Student: The surface this nanobody covers on the DUF3788 domain-containing protein from Anaerorhabdus furcosa spans helices, strands and loops, mixing acidic side chains with aromatic and aliphatic ones.

The target sequence is: MWNKEDSKQEPSLIDYSEHVRNRNWDKFIEYMMDEYHIKPKFEFSKCCPYGWNISFKKSSRALCRCYPLDGYFIVLVVIGKKEKERFESTLNSFSPYMQELARSTNEGMGQKWLMIEVEDESILADVKQCIKIRNEN

The starting nanobody is: QVQLQESGGGLVQPGGSLRLSCAASGTISSVGRKGWYRQAPGKERELVASISYRGTAKYAESVEGRFTISRDNVKNTLYLQMNSLKPEDTAMYYCRDFLSLSWGQGTQVTVSS

Predicted complex (target, then binder):
């Protein structure tokens, strides 16, 4: 049995999927590969959240990072200086959850590190839109 | 400083009810998933229930049907309604914010005749 918190046990995509047990994880990973033509990179974080995760990078820019959890997952999307105007102009079209997340996430050096909790398909559309904003700048 | 503060614990007879509260303050964001853990003497801390910002709850098998987790996102307060209490529910109950990974100090629940 794969242990997400053991850096010596490199995962497969199946290991991630079985750990999360949420079909939206599988849909999102597949979406990132198909839409952006990016191979997932499996990385181990020693902090926040601890354990194995998936990084999606295009050229030299990180589009997102995905953290597998129990029945849900977190997608990290950075909204930096280049993305700020477009993100803010789009904010009213996001779900109430996303609007409050944006409000409560502090800026550090002009960047918001959005840790977006995904438990169902309703938030997945917001995540995809954040990544589109990130990719187009 | 204490950023998660539990209250509502106490002594109750089997079959009784208690309502726990957890007030979040400071830098604890209202958007994070929040939950209740408990720790009985000599046992490891275990997840009792958790709830997302949008209200999606999950329960440990041992409490499902008897406990109800809820949250007030405006007040940034987490609740646990505990009904049909049993002696095995005796434990220190802790509030946790999953986004910041913060813990409260705990409130004791004792179920004894």
């Amino acid at each position: 049995m794969w242990n997400k918190e053991d850096s010596k046990q490199e995962p497969s995509l199946i290991d991630y999927s079985e750990h999360v047990r949420n079909r939206n994880w599988d849909k999102f990973i597949e979406y990132m590969m198909d839409e952006y033509h990016i191979k997932p990179k499996f990385e181990f974080s020693k902090c926040c959240p601890y354990g194995w995760n998936i990084s999606f990078k295009k050229s030299s820019r990180a589009l997102c990072r995905c953290y597998p959890l129990d029945g849900y997952f977190i997608v990290l999307v950075v909204i930096g200086k280049k993305e700020k105007e477009r993100f803010e102009s789009t904010l009213n079209s996001f779900s109430p959850y996303m609007q409050e997340l944006a409000r409560s996430t502090n800026e550090g050096m002009g960047q918001k590190w959005l840790m977006i909790e995904v438990e169902d398909e309703s938030i997945l559309a917001d995540v995809k839109q954040c990544i589109k904003i990130r990719n187009e700048n | 400083q204490v950023q998660l503060q539990e209250s509502g614990g106490g002594l109750v007879q089997p079959g009784g009810s208690l309502r726990l509260s957890c007030a979040a303050s400071g830098t604890i964001s209202s958007v994070g998933r929040k939950g209740w853990y408990r720790q009985a003497p000599g046992k490891e801390r275990e997840l009792v229930a958790s709830i997302s910002y949008r209200g999606t709850a999950k329960y440990a098998e041992s409490v499902e049907g008897r406990f109800t987790i809820s949250r007030d996102n405006v007040k940034n307060t987490l609740y646990l309604q505990m009904n049909s209490l049993k002696p095995e529910d005796t434990a220190m109950y802790y509030c946790r914010d999953f986004l910041s990974l913060s813990w409260g100090q705990g409130t004791q629940v004792t179920v004894s005749s």

How should I read the comparisons?

Tutor: The complexes are computer models, and every binding outcome is a prediction drawn from them rather than a measurement. Each round alters the best design so far, the template, and is compared with it. Numbering runs sequentially along each chain, with no antibody scheme.

Student: The first substitution is S to Y at position 52, in the binder's CDR2 loop. What happens?

Tutor: It ranks far lower than the template. S52 hydrogen-bonds to the target's E119, whereas the tyrosine variant cannot be placed reliably. Both residues carry a hydroxyl, but the ring probably needs more room than this spot offers. S52 stays.

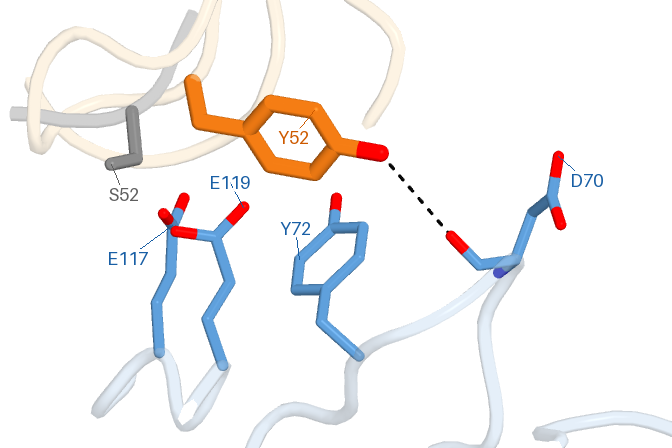
S to Y at position 52 near target D70, Y72, E117 and E119, with the old side chain gray, the new one orange and target residues blue. These views use one predicted model apiece and draw its polar contacts as dashes; a bond that most other predictions lack is treated as absent in the text.

Student: What about R to L at position 33 in CDR1, with T to S at position 56 in CDR2?

Tutor: That pair is expected to reduce affinity greatly and is dropped. R33 lies against target Y72, makes a backbone hydrogen bond with E117 and forms a salt bridge with E119, which the binder's T56 only grazes. The variant has no dependable binding position. Losing a positive charge beside an acidic loop is a plausible cause, though the substitutions aren't separated.

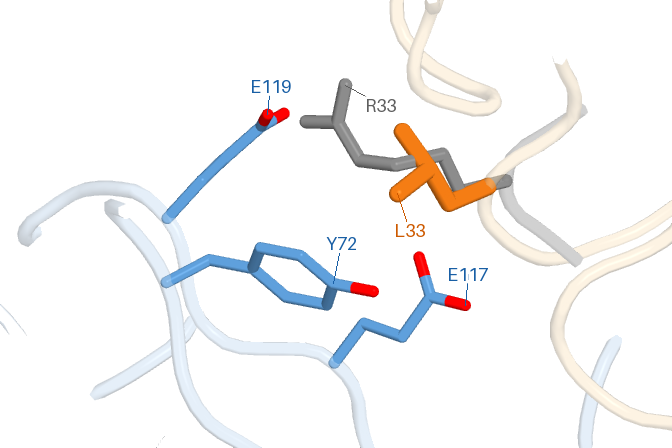
R to L at position 33, overlaid on the template's pose, with target Y72, E117 and E119.

Student: And G to S at position 32 in CDR1, plus L to F at position 99 in CDR3?

Tutor: The design ranks about level, so the template stands. Serine, like glycine, only brushes target E117. F99 rests against target M115, which leucine scarcely reaches, while the binder's S29 loses its hydrogen bond to target S104. The added nonpolar contact comes with no net gain.

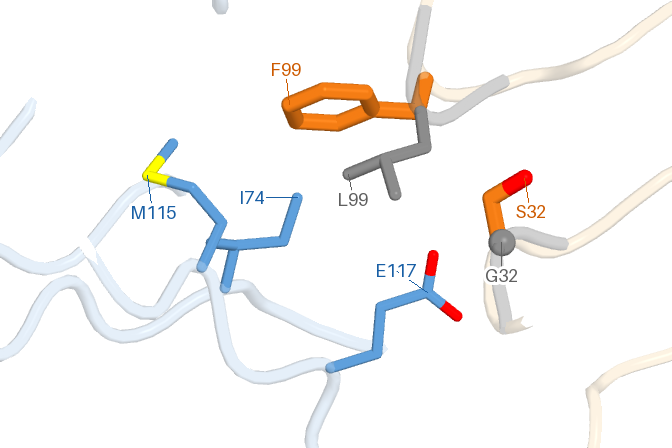
L to F at position 99 and G to S at position 32, with target I74, M115 and E117.

Student: How does V to F at position 31 in CDR1 fare alongside R to G at position 54 in CDR2?

Tutor: It scores far below the template. V31 nestles against the target's helical Y97, E100 and L101, while R54 pairs with target D120 and leans on I123. No convincing complex emerges for the variant. Phenylalanine may crowd the helix, and glycine cannot form the salt bridge; either could be responsible.

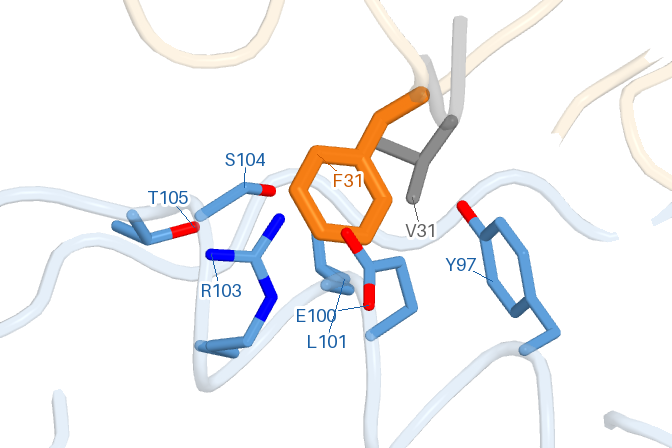
V to F at position 31, overlaid on the template's pose, with target residues including Y97, E100 and L101.

Student: Suppose the round combines R to K at position 33 with S to G at position 52.

Tutor: That ranks lower. K33 keeps the contact with target Y72 and the backbone bond with E117, but loses the salt bridge to E119. G52 loses its hydrogen bond to that same glutamate. Elsewhere, binder S30 settles against target E100, and the S29 bond disappears. I infer that a positive charge alone is insufficient, and that donors must actually reach E119.

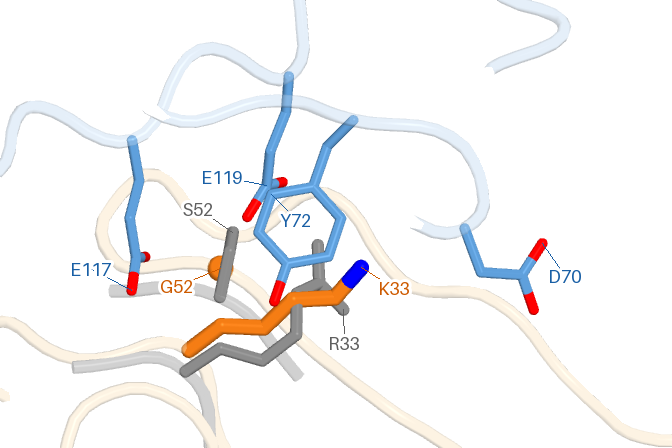
R to K at position 33 and S to G at position 52, with target D70, Y72, E117 and E119.

Student: What does G to Y at position 32 do alone?

Tutor: It is expected to reduce affinity. Glycine hardly meets target E117; tyrosine gains contact with target M115, while S29 again loses its bond. Since the earlier serine variant loses that bond too and holds level, the bulky ring may be straining CDR1.

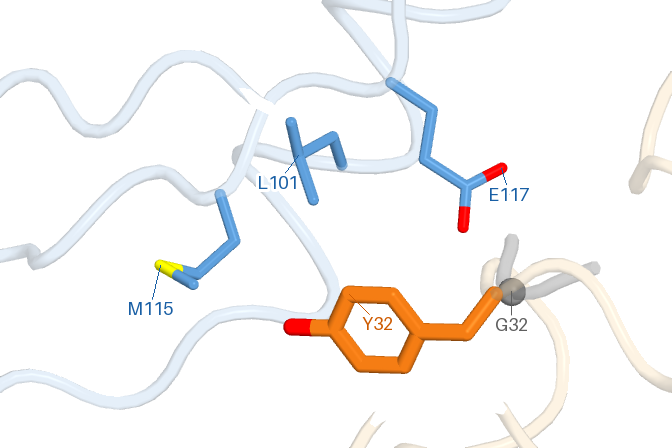
G to Y at position 32, with target L101, M115 and E117.

Student: Next come Y to R at position 53 and T to S at position 56, both in CDR2.

Tutor: Together they rank far lower. Y53 lies against target Y97 and E100, while T56 only skims E119, and the variant's placement is uncertain. Arginine might seem suited to an acidic surface, but this helical patch may prefer an aromatic ring. Serine at 56 appears in two poorly ranked pairs, however, so it could share the blame.

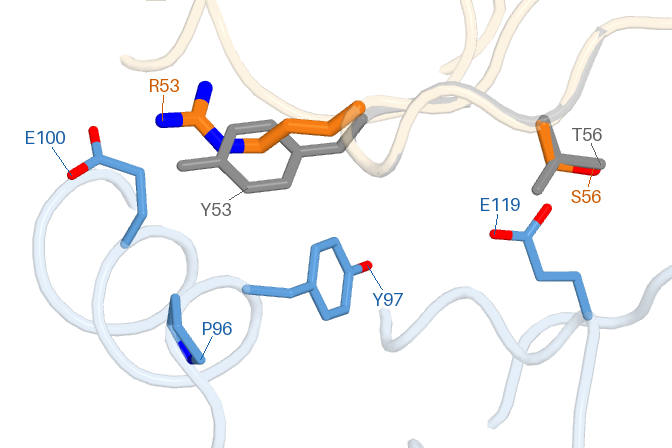
Y to R at position 53 and T to S at position 56, overlaid on the template's pose, with target P96, Y97, E100 and E119.

Student: And R to S at position 54?

Tutor: This scores below the template. The salt bridge to target D120 and the contact with I123 vanish, leaving serine faintly touching E119. Binder T56 now rests against E119, apparently without compensating. Arginine's charge and reach both seem useful here.

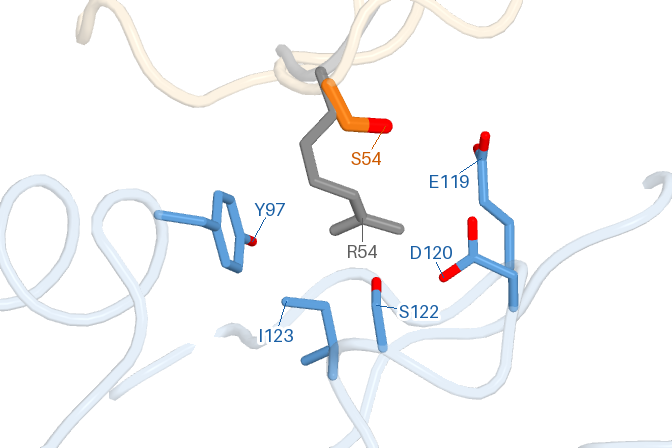
R to S at position 54, with target Y97, E119, D120, S122 and I123.

Student: What follows from V to I at position 31?

Tutor: The design ranks far lower. Valine fits against target Y97, E100 and L101, yet with isoleucine no trustworthy arrangement appears. Both are hydrophobic and branched near the backbone, so one extra carbon may be too much for the space, although no new contacts are available to confirm that.

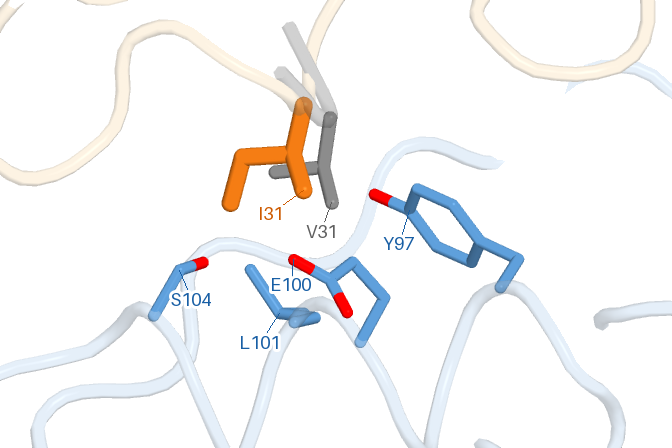
V to I at position 31, overlaid on the template's pose, with target Y97, E100, L101 and S104.

Student: How about T to K at position 56 with L to Q at position 99?

Tutor: Predicted affinity is essentially unchanged, and neither is kept. Where threonine only grazes target E119, K56 lies along it and forms a salt bridge with D120. Binder K58 gains another with target D70. Position 99 trades a faint touch on target M115 for one on target L101. The cost of stripping water from charged groups may offset the new pairings.

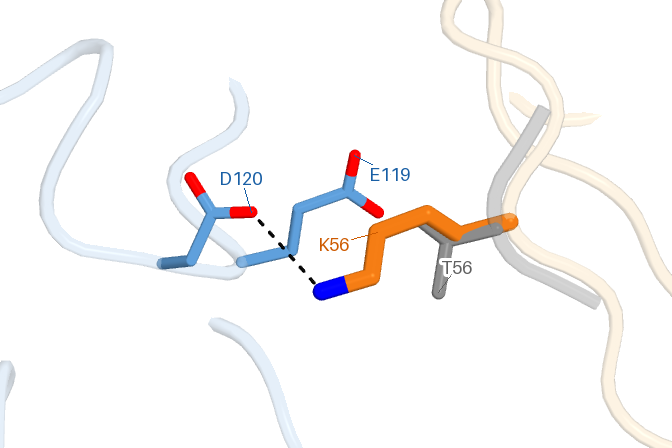
T to K at position 56, with target E119 and D120.

Student: Within CDR1, what about S to R at position 30 and V to F at position 31?

Tutor: They are expected to reduce affinity sharply. S30 has only a glancing contact with target E100, beside V31's seat on the helix, and the variant finds no reliable fit. Both designs with F31 fall steeply, which suggests crowding, though neither isolates it.

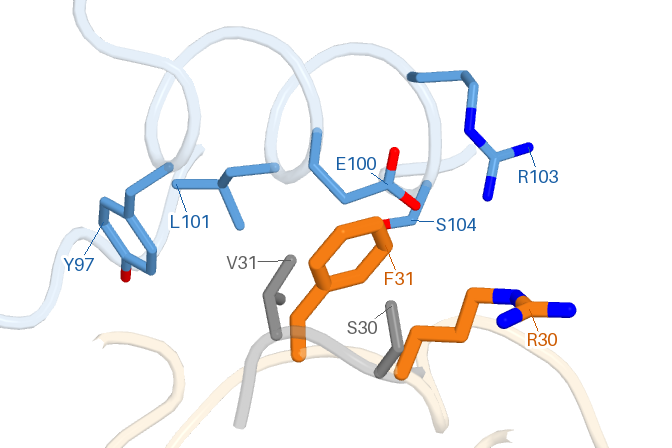
V to F at position 31 and S to R at position 30, overlaid on the template's pose, with target residues including Y97, E100 and L101.

Student: And V to P at position 31 with S to V at position 52?

Tutor: The result scores far below the template, which is still the starting design. Its modeled placement is too doubtful to describe. Proline could reshape the loop facing the target's helix, while valine lacks the hydroxyl that S52 offers target E119.

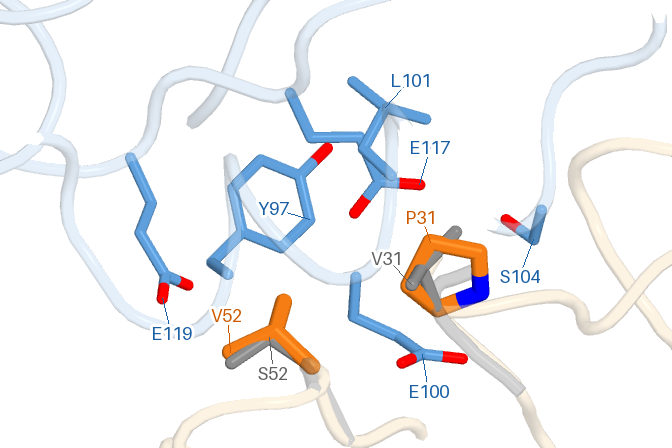
V to P at position 31 and S to V at position 52, overlaid on the template's pose, with target residues including Y97, E100, L101 and E119.

Student: In the binder's CDR3, what about S to T at position 100 and L to G at position 101?

Tutor: This pair ranks higher and becomes the template. Neither position touches the target consistently, before or after, and binder S29 loses its bond to target S104, so the contacts don't explain the gain. Glycine's flexibility or threonine's branching might help the loop settle, but neither can be credited alone.

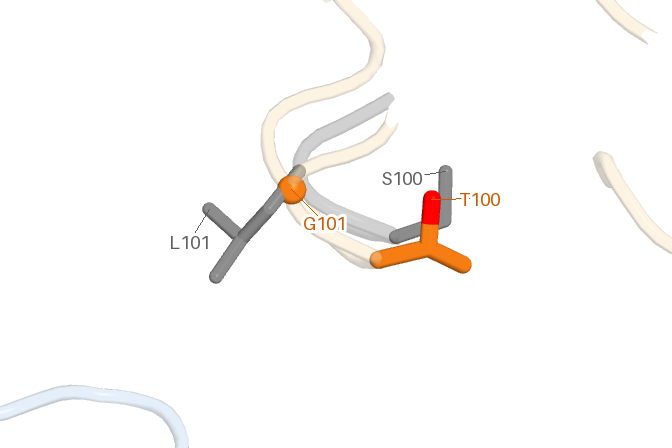
S to T at position 100 and L to G at position 101, with no target residue near enough to draw.

Student: On that template, what does F to L at position 98, also in CDR3, do?

Tutor: It is expected to enhance affinity, and it is carried forward. Both side chains only brush target Y72, so again the contacts offer no explanation. Perhaps the smaller leucine fits better within the nanobody itself.

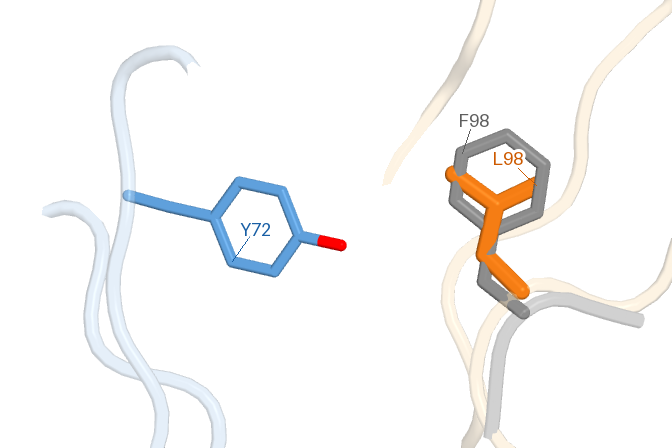
F to L at position 98, with target Y72.

Student: And next door, L to I at position 99?

Tutor: That ranks lower, so L99 stays. Leucine lightly touches target I74, M115 and E117; isoleucine keeps only the latter two, while binder K58 gains a hydrogen bond to the backbone of target D70. Such small shifts explain little. Since the pairs containing F99 or Q99 hold level on the earlier template, branching near the backbone may be the difficulty.

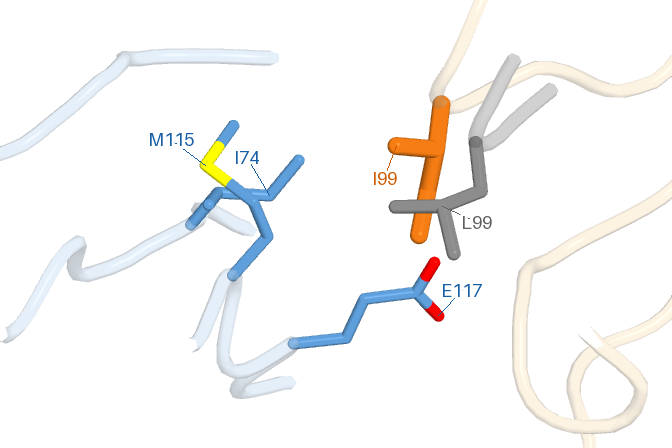
L to I at position 99, with target I74, M115 and E117.

Student: Which design comes out best overall?

Tutor: The one combining F to L at position 98, S to T at position 100 and L to G at position 101. It ranks far higher than the start, and its interface is predicted with moderate confidence.

Its sequence is: QVQLQESGGGLVQPGGSLRLSCAASGTISSVGRKGWYRQAPGKERELVASISYRGTAKYAESVEGRFTISRDNVKNTLYLQMNSLKPEDTAMYYCRDLLTGSWGQGTQVTVSS

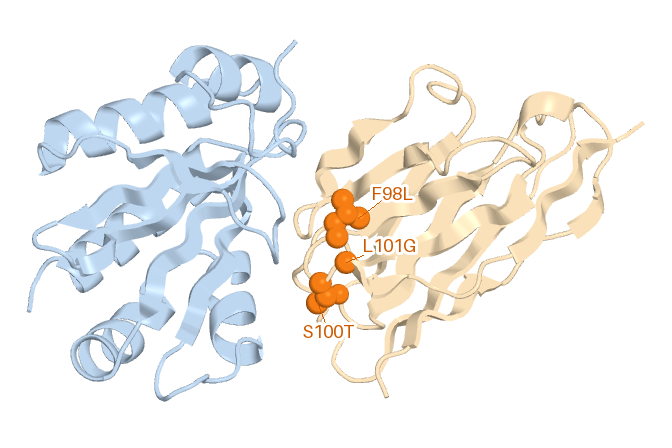
The whole final complex, with the target pale blue, the binder pale orange and side chains differing from the start as orange spheres.

Student: So what does this target want from a binder?

Tutor: The predictions favor positive charges and hydrogen-bond donors that reach its acidic loops. In the final model, target E119 is held by binder R33, S52, R54 and T56. R33 also engages target Y72 and E117, R54 reaches target D120 and S122, and binder K58 pairs with target D70. Along the helix, they favor a compact V31 against target E100 and L101, and probably an aromatic Y53 against target Y97 and E100.

They argue against enlarging positions 31 or 52, putting tyrosine at 32 or isoleucine at 99, and giving up the arginines at 33 or 54, though the evidence at 33 comes from paired substitutions. Extra contacts alone promise no gain. The favored binder keeps its CDR1 and CDR2 side chains and carries L98, with T100 and G101 together, in a CDR3 that hardly meets the target.